The target is the small subunit of acetolactate synthase from Spirochaetia, possibly a single domain of it: MRTRSRKSNTLTSVNTRAGKENRYKQYAISLYVSNKPGVLIRIALVFARRGYNIDSLAVSSANDPSFSWMHIVASGDEGTLDQILRQLEKLVDVIKAEPHVYDNALERELALVKIRASLKERTQILEIAHALTCRIADVSETTITLELAGSPGKIDTLHAMVAEFDILEFIRTGKIMLPRGEEAGVGTAGGR

The starting binder is a nanobody, numbered sequentially along its chain: QVQLVESGGGLVQPGGSLRLSCAASGFTTSLGRMGWFRQDPGKEREFVAALSLLSGRTAYADSVKGRFTISRDNAKNTLYLQMNNPKPEDTAVYYCARTLFYSRDLRAEEFAYWGQGTQVTVSS

Co-folded model of the target and the binder:
């Protein structure tokens, strides 16, 4: 369960490390970048040098294939975000940078989860899949694979509901973000 | 509510100087770029200068390099354009503008917020 905090565009997470009173915050940043070799490595180094852990990363081609957008979820000390943004601005291949400041952004993620299941367990898993509107991506004699596209929170719920089963693989893409309504995001030229 | 208000325009002699100001209010972030554009009647807006609010890095159109200086008073949230050695071709309406977030592109369409403009006339 996330708690909206303060005037920051940062999501406050209950996943803060236990036993250490610290200022770790999770930040979502969308980048519009040149689609060239080495760009990802240089971006990742900006985070690493500032002690930020990248929690998830989604990269895809933009409408103009010379460019890509990157959706990065990272965590680190609250006071270092400005330094990360300053360093990203120095990279010639970073065309646009948007820390996630929209409260109403649409967030989506795709997950695949493969579960080893007996015939009895398969029935229970299918009930979970139905409740969460998962697709059945694959079935074998001993496994069932679920597919879910939804909010990161819905993917978390799926993980929690199937946690008692023998999960062989649980793979998620990381979230992508799109402003709702007519607001422009980093993947578009300013205002339409 | 977000507002950009230009001031300081007027008549200036060639070789003189003029300083434009842009007071920004109502913005909830300190991100992006602020800049100056100018426009002659019947023409598209032309980039003049911009400054990153976070890093302070500046960019200038070739036509004004060495003559114009963009700067910001962080305490007052005010952007300046110092116009030294202006030429008759610098005559235009000058607009203050701001992006929503950082963008390396300096085309007018990257700027989401605009002032109403201030006239600068350089006598020939």
């Amino acid at each position: 369960m996330r708690t909206r905090s303060r005037k920051s565009n940062t999501l406050t997470s209950v996943n803060t490390r236990a036993g250490k009173e610290n200022r770790y915050k999770q930040y979502a940043i969308s980048l519009y970048v040149s689609n060239k070799p080495g760009v990802l490595i240089r971006i990742a180094l900006v985070f690493a040098r500032r002690g930020y852990n990248i929690d998830s990363l989604a990269v895809s081609s933009a409408n103009d294939p010379s460019f890509s957008w990157m959706h990065i979820v990272a965590s680190g000390d609250e006071g270092t975000l400005d330094q990360i943004l300053r360093q990203l601005e120095k990279l010639v291949d970073v065309i646009k940078a948007e820390p996630h400041v929209y409260d109403n952004a649409l967030e989506r993620e795709l997950a695949l989860v493969k579960i080893r299941a007996s015939l009895k367990e398969r029935t229970q898993i299918l009930e979970i899949a139905h409740a969460l509107t998962c697709r059945i991506a694959d079935v074998s004699e001993t496994t069932i694979t679920l597919e879910l596209a939804g909010s990161p929170g819905k993917i978390d719920t799926l993980h929690a509901m199937v946690a008692e089963f023998d999960i062989l693989e649980f793979i998620r893409t990381g979230k992508i973000m799109l402003p709702r309504g007519e607001e422009a995001g980093v993947g578009t030229a300013g205002g339409r | 509510q977000v507002q950009l208000v230009e001031s300081g325009g007027g008549l200036v002699q060639p070789g003189g100087s003029l300083r434009l100001s842009c007071a920004a209010s109502g913005f909830t972030t300190s991100l992006g770029r602020m800049g100056w554009f100018r426009q002659d009647p019947g023409k598209e807006r032309e980039f003049v200068a911009a400054l990153s609010l976070l890093s302070g890095r500046t960019a200038y159109a070739d036509s004004v390099k060495g003559r114009f200086t963009i700067s910001r008073d962080n305490a007052k949230n005010t952007l300046y354009l110092q116009m030294n050695n202006p030429k008759p071709e610098d005559t235009a309406v000058y607009y203050c503008a701001r992006t929503l977030f950082y963008s390396r592109d300096l085309r007018a369409e990257e700027f989401a917020y605009w002032g109403q403009g201030t006239q600068v006339t350089v006598s020939s």

All structures and binding outcomes here are computed, and none has been measured.

## Step 1: Positions 102 and 104

The binder gets glutamate in place of Tyr102 and lysine in place of Arg104, both in CDR3. Tyr102 rests against the target's Glu89 and Ala97, with a backbone hydrogen bond to Ala97. Arg104 hydrogen-bonds to the target backbone at Glu89, Leu91, Val92 and Val94, lies against Val92 and Ile95, and pairs its own backbone with Ile95.

The change weakens predicted affinity, so the starting design remains the current lead. The variant cannot be placed reliably, which leaves its contacts unknown. Lysine probably cannot reproduce arginine's spread of hydrogen bonds, and the new glutamate may repel Glu89.

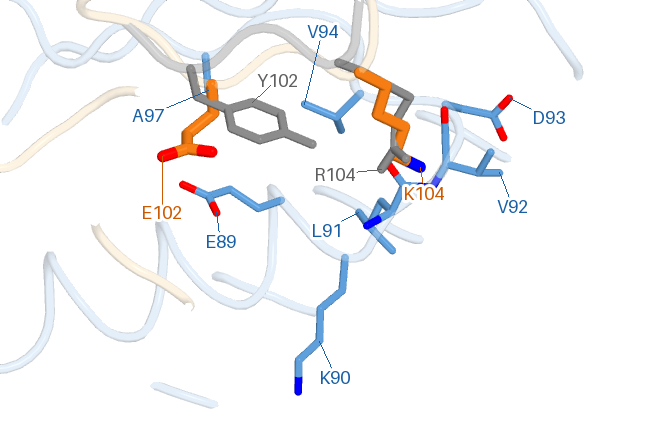
Lys104 and Glu102 on the earlier pose near target Glu89, Val92 and Ala97, with old side chains gray, new ones orange and target residues blue. In every panel, a dashed line is a polar contact in that particular model; the text counts only contacts that most of the models share.

## Step 2: Positions 54 and 104

Glutamine goes in place of Leu54, a CDR2 residue lying against the target's Asp82, Leu85 and Arg86, and phenylalanine in place of Arg104.

The pair is predicted to destabilize binding and is dropped. No dependable pose emerges. A phenyl ring has no hydrogen-bond donors for the target backbone, and glutamine may suit Leu85 less well.

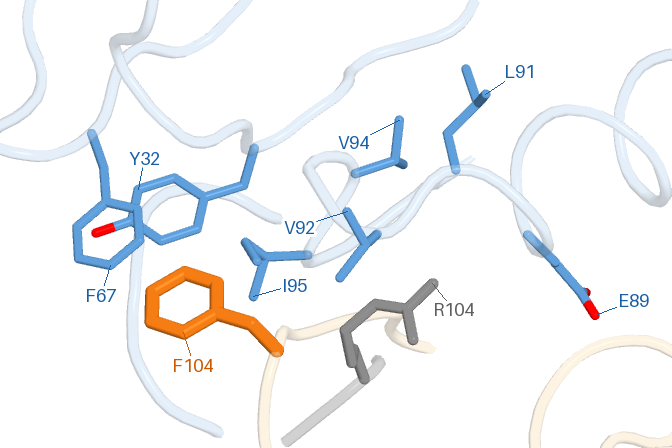
Phe104 on the earlier pose, near target Glu89, Val92 and Ile95.

## Step 3: Positions 31 and 102

This step puts phenylalanine in place of both Leu31, which touches the target's Pro99 from CDR1, and Tyr102, which sits against Glu89 and Ala97.

Predicted binding strength is higher, and this variant becomes the current lead. Phe31 reaches the target's Leu85 and Ala97 as well as Pro99, while Phe102 keeps tyrosine's contacts. The larger side chain at 31 plausibly covers more nonpolar surface, though the two substitutions are not tested separately.

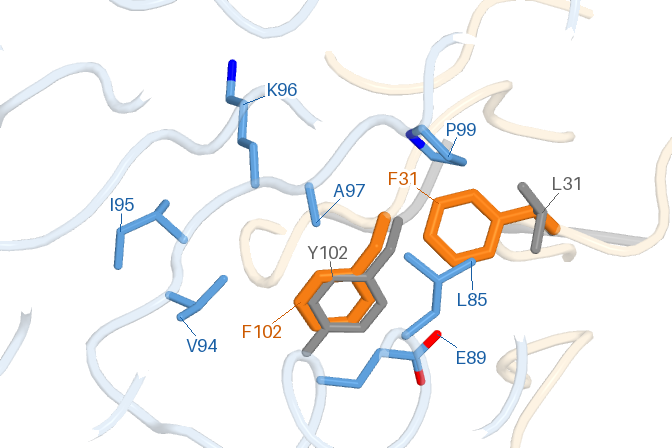
Phe31 and Phe102 with target Leu85, Glu89, Ala97 and Pro99.

## Step 4: Positions 102, 103, 104 and 110

The binder takes tyrosine in place of Phe102, aspartate in place of Ser103, tyrosine in place of Arg104 and leucine in place of Glu110. Ser103 only grazes the target's Ile95 and Lys96, while Glu110 forms a salt bridge with Lys96.

These substitutions make the binder much less sticky in the model and are discarded. Its placement is uncertain. Tyr102 was tolerated at the start, so losing the arginine and the salt bridge is the likelier explanation.

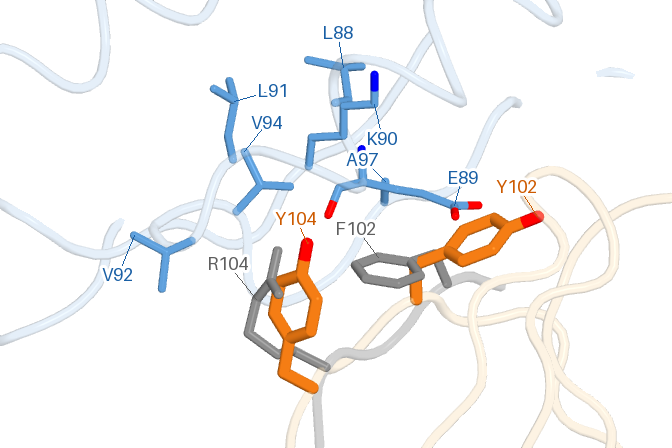
Tyr102 and Tyr104 on the earlier pose, near target Glu89, Val92 and Ala97.

## Step 5: Positions 52 and 55

CDR2 receives phenylalanine in place of Ser52 and aspartate in place of Ser55. Both serines hydrogen-bond to the target's Glu89.

Predicted affinity weakens, and the current lead stands. The pose is unresolved, but chemistry suggests a reason: small hydroxyl groups suit a carboxylate, whereas phenylalanine adds bulk without a donor and aspartate brings a like charge.

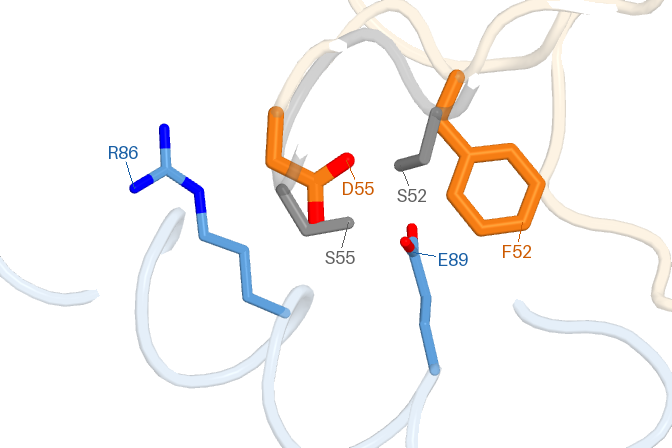
Phe52 and Asp55 with target Arg86 and Glu89.

## Step 6: Positions 101 and 102

Tryptophan goes in place of Phe101, which now contacts the target's Lys96, Glu98 and Val186, and lysine in place of Phe102, beside Glu89 and Ala97.

The computed verdict is strongly destabilizing, so neither is kept. No trustworthy pose results. Tryptophan may be too large, and lysine, despite the nearby Glu89, may replace the ring's flat packing surface poorly.

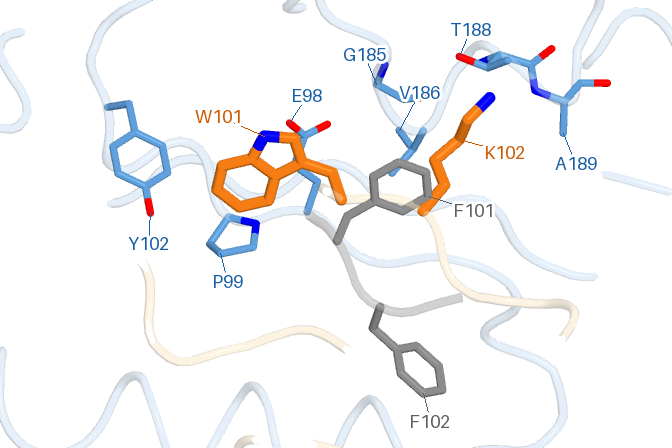
Trp101 and Lys102 on the earlier pose, near target Glu98, Pro99 and Val186.

## Step 7: Positions 102 and 104

The binder has valine in place of Phe102, its ring against the target's Ala97, and leucine in place of Arg104, its link to the backbone around Val92.

Modelled binding strength is far below the current lead's, and the variant is set aside without a reliable pose. Nonpolar character alone seems insufficient: valine has less reach than a ring, and leucine's side chain cannot hydrogen-bond.

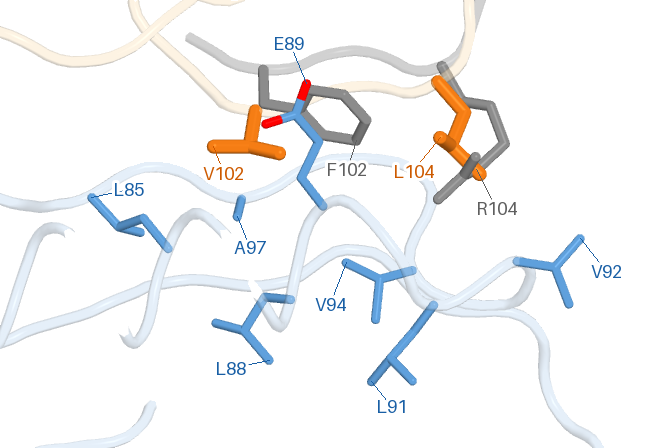
Val102 and Leu104 with target Glu89, Val92 and Ala97.

## Step 8: Positions 54, 55, 57 and 102

Alanine goes in place of both Leu54 and Ser55, glutamine in place of Arg57 and leucine in place of Phe102. Leu54 lies along the target's helix, its backbone bonded to Arg86. Ser55 and Phe102 meet Glu89, and Arg57 touches the similarly charged Lys90.

The binder is predicted to be much less sticky, and the set is dropped. With no settled pose, one can only infer that lost packing and a lost hydroxyl outweigh any relief of charge repulsion.

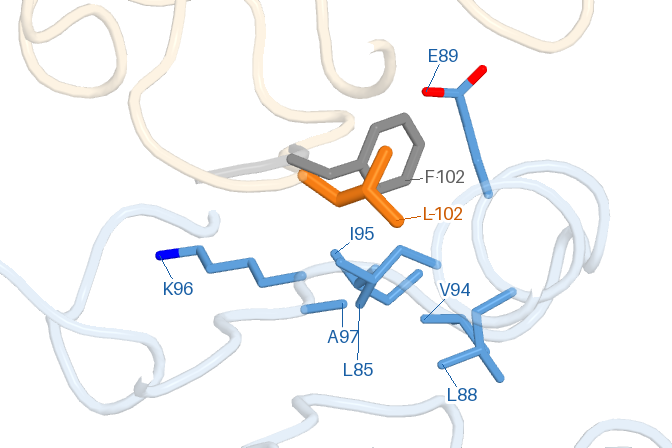
Leu102 with target Leu85, Glu89 and Ala97.

## Step 9: Positions 54 and 103

The substitutions are glutamate in place of Leu54, which touches the target's Asp82, Leu85 and Arg86, and glutamine in place of Ser103, at the edge of Ile95 and Lys96.

Predicted affinity falls sharply, leaving the current lead unchanged. The model finds no convincing placement. Glutamate could pair with Arg86, but nearby Asp82 and nonpolar Leu85 may make the site unwelcoming.

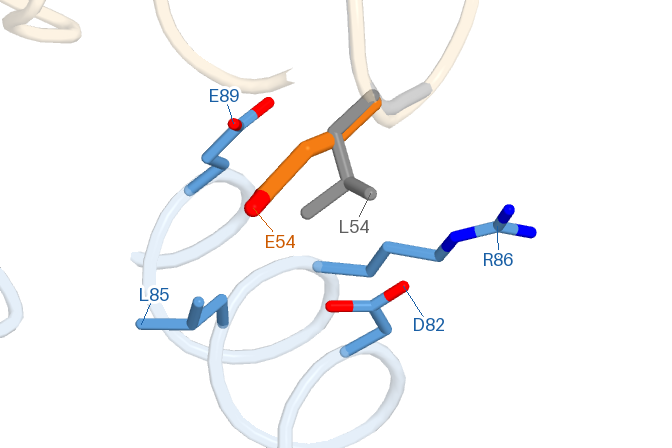
Glu54 on the earlier pose, near target Asp82, Leu85 and Arg86.

## Step 10: Positions 31, 102, 103 and 110

Leucine in place of Phe31 and tyrosine in place of Phe102 restore the starting residues facing the target's Pro99 and Ala97. With them come valine in place of Ser103 and glycine in place of Glu110, both neighbors of the target's Lys96.

The combination is computed to be strongly destabilizing and is not kept. Its pose is uncertain. Undoing step 3 and removing the salt bridge could explain this, so little is learned about valine.

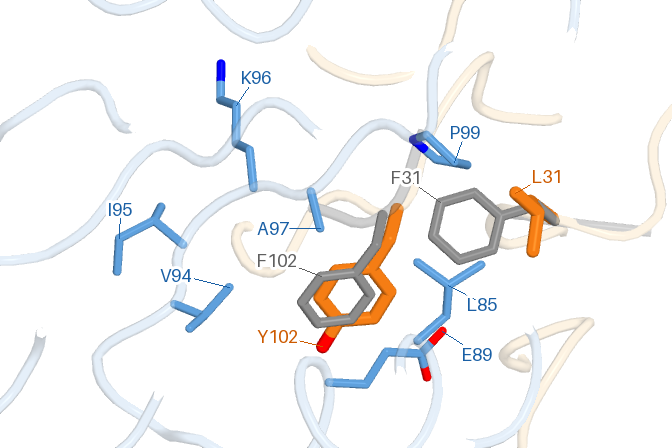
Leu31 and Tyr102 on the earlier pose, near target Leu85, Ala97 and Pro99.

## Step 11: Positions 31 and 104

Leucine goes in place of Phe31, which covers the target's Leu85, Ala97 and Pro99, and proline in place of Arg104, whose backbone pairs with Ile95.

Expected binding strength is far lower, and the current lead stays. No firm pose is found. Proline lacks both arginine's side-chain donors and a backbone NH, so it probably disrupts this attachment.

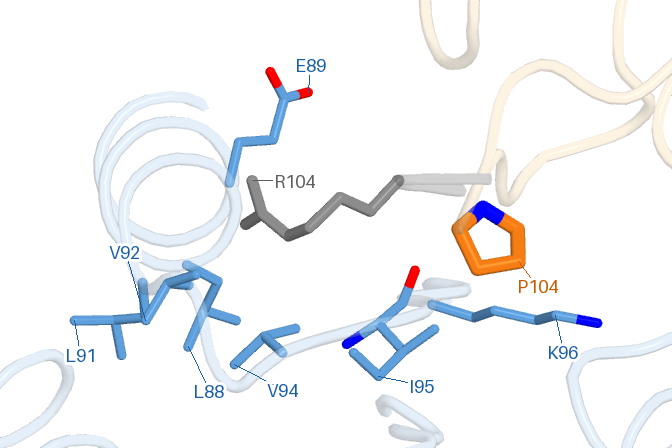
Pro104 on the earlier pose, near target Val92, Val94 and Ile95.

## Step 12: Positions 28 and 104

The binder takes leucine in place of Thr28, which has no consistent target contact, and threonine in place of Arg104, with its hydrogen bonds to the target backbone.

The model rates this binder less sticky and cannot place it securely, so it is dropped. Threonine can donate a hydrogen bond but is probably too short to stand in for arginine.

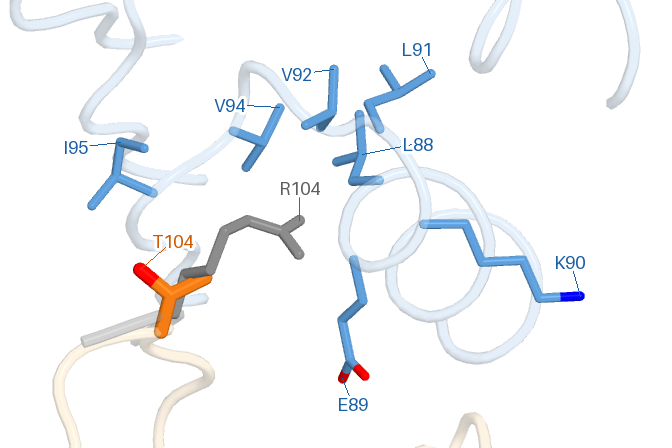
Thr104 with target Glu89, Leu91, Val92 and Val94.

## Step 13: Positions 31 and 102

Isoleucine goes in place of both Phe31 and Phe102, whose rings each touch the target's Ala97.

Predicted affinity weakens greatly, and both phenylalanines stay. The pose is undetermined. Isoleucine is also hydrophobic, which suggests that size and flat shape matter at one or both sites.

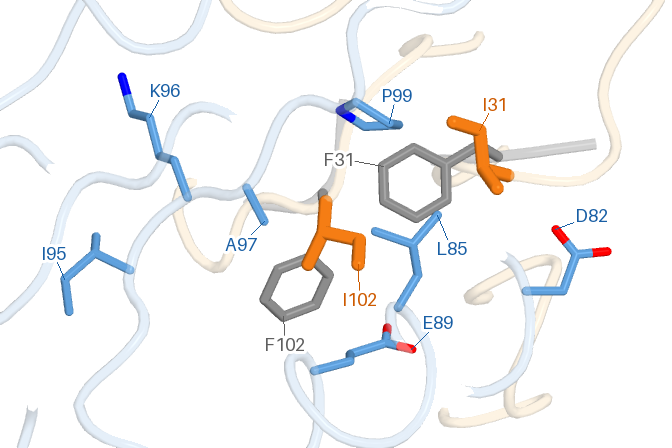
Ile31 and Ile102 with target Leu85, Ala97 and Pro99.

## Step 14: Positions 54 and 101

This step puts glutamate in place of Leu54, against the target's Asp82, Leu85 and Arg86, and arginine in place of Phe101, against Lys96, Glu98 and Val186.

The prediction is strong destabilization, with no reliable pose, and the pair is discarded. Both sites trade nonpolar packing for a charge that may meet a like one, Asp82 or Lys96.

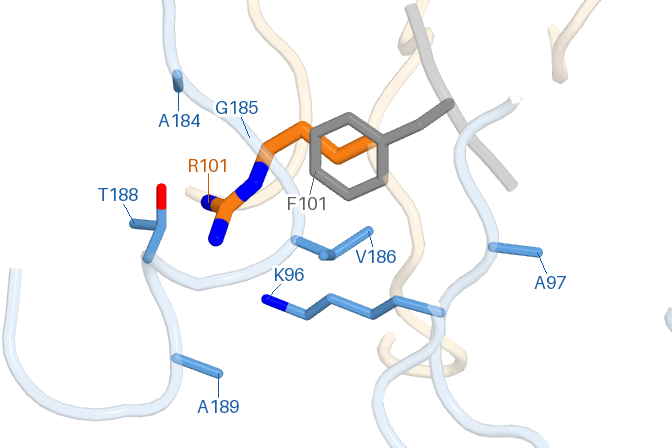
Arg101 on the earlier pose, near target Lys96, Gly185 and Val186.

## Step 15: Positions 54, 101, 102 and 103

The binder receives isoleucine in place of Leu54, tyrosine in place of both Phe101 and Phe102, and asparagine in place of Ser103. Leu54 meets the target's helix, and the others lie along its strand around Lys96 and Ala97.

Computed binding strength is far lower, so the current lead holds. The variant has no clear pose, and the old contacts do not explain so large a loss from such conservative substitutions.

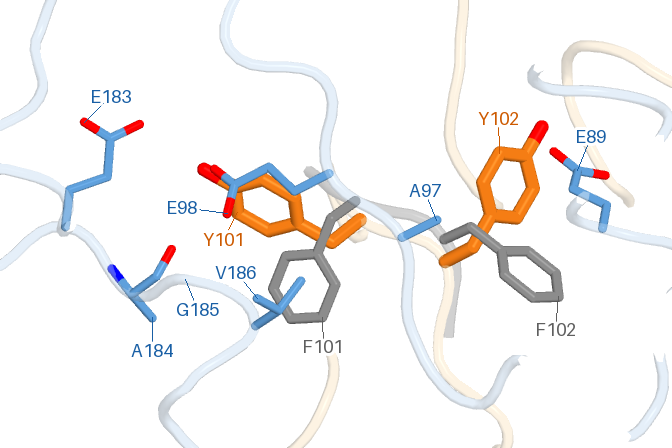
Tyr101 and Tyr102 on the earlier pose, near target Ala97, Glu98 and Val186.

## Step 16: Positions 100, 103, 106 and 109

CDR3 gets alanine in place of Leu100, valine in place of Ser103, proline in place of Leu106 and aspartate in place of Glu109. Leu100 brushes the target's Glu183, Ser103 brushes Ile95 and Lys96, and the other two have no lasting contact.

The binder is predicted to be stickier and becomes the current lead. Val103 packs against the target's Lys96, and the binder's Glu110 gains contact with Gly190. The other new residues make no regular contact. Valine may suit lysine's hydrocarbon stem and proline may stiffen the loop, but neither effect is isolated.

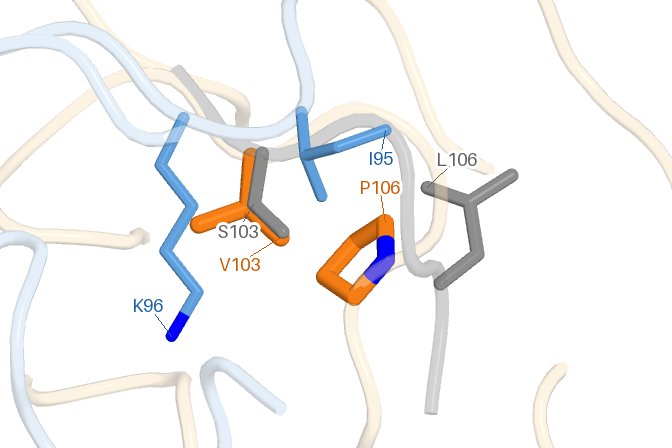
Val103 and Pro106, with target Ile95 and Lys96.

## Step 17: Positions 33 and 57

Asparagine goes in place of Arg33, which has no persistent target contact, and proline in place of Arg57, now only skimming the target's Lys90.

Predicted affinity improves, making this the current lead. Neither new residue holds a target contact, and the binder's Phe102 and Glu110 lose packing against Lys96 and Gly190, respectively. Contacts therefore do not explain the gain, though less positive charge near Lys90 might contribute.

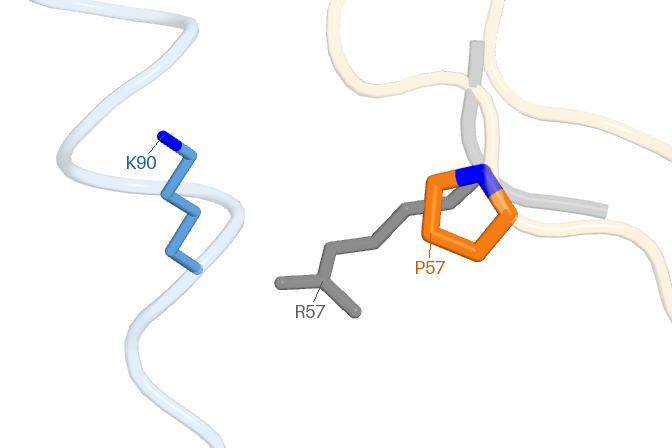
Pro57 with target Lys90.

## Step 18: Positions 54 and 113

The binder takes isoleucine in place of Leu54 and asparagine in place of Tyr113. Leu54 now rests on the target's Asp82 and Leu85, its backbone bonded to Arg86, while Tyr113 has no regular contact.

The pair is predicted to destabilize binding and is not kept. Ile54 retains the backbone bond and touches Asp82 and Arg86 but misses Leu85, and Asn113 stays clear of the target. The binder also loses Ser30's hydrogen bond to Asp82 and Phe101's contact with Ala97. Isoleucine's earlier branching may shift the fit, though Asn113 could act indirectly.

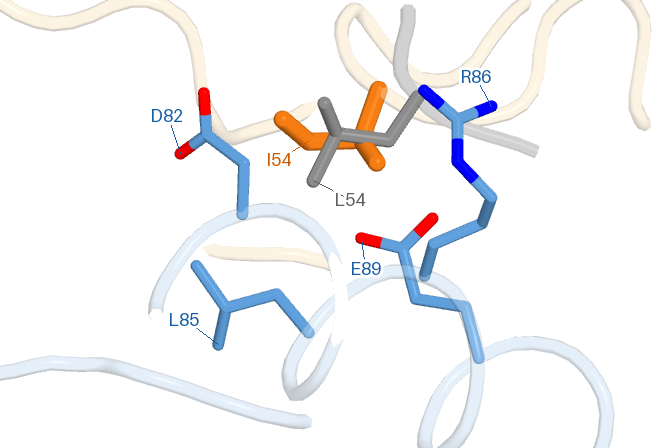
Ile54 with target Asp82, Leu85, Arg86 and Glu89.

## What this target wants

The best design comes from step 17 and carries the substitutions of steps 3, 16 and 17. It has a confidently modelled interface and is predicted to bind far better than the start: QVQLVESGGGLVQPGGSLRLSCAASGFTTSFGNMGWFRQDPGKEREFVAALSLLSGPTAYADSVKGRFTISRDNAKNTLYLQMNNPKPEDTAVYYCARTAFFVRDPRADEFAYWGQGTQVTVSS

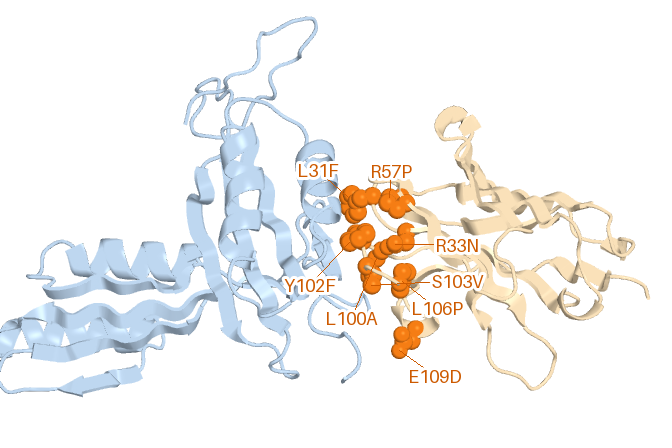
The final complex, with the target pale blue, the binder pale orange and side chains that differ from the start as orange spheres.

The predictions favor a binder that grips the target's helix from Asp82 to Lys90 together with its strand from Ile95 to Pro99. On the helix, they favor small hydroxyl residues, Ser30 for Asp82 and Ser52 and Ser55 for Glu89, with Leu54 against Leu85. Along the strand, they favor phenylalanine at binder positions 31, 101 and 102, with Val103 and acidic Glu110 meeting the target's Lys96. Backbone bonds from binder positions 102 and 104 secure the strand, and Arg104's side chain reaches the target backbone around Val92.

The predictions disfavor replacing Arg104, putting non-aromatic residues at 102, placing acids near the target's Asp82 or Glu89, and giving up the Lys96 salt bridge. Because substitutions always come in groups, these preferences are inferences, best supported at positions 54, 102 and 104, where the most alternatives are tried.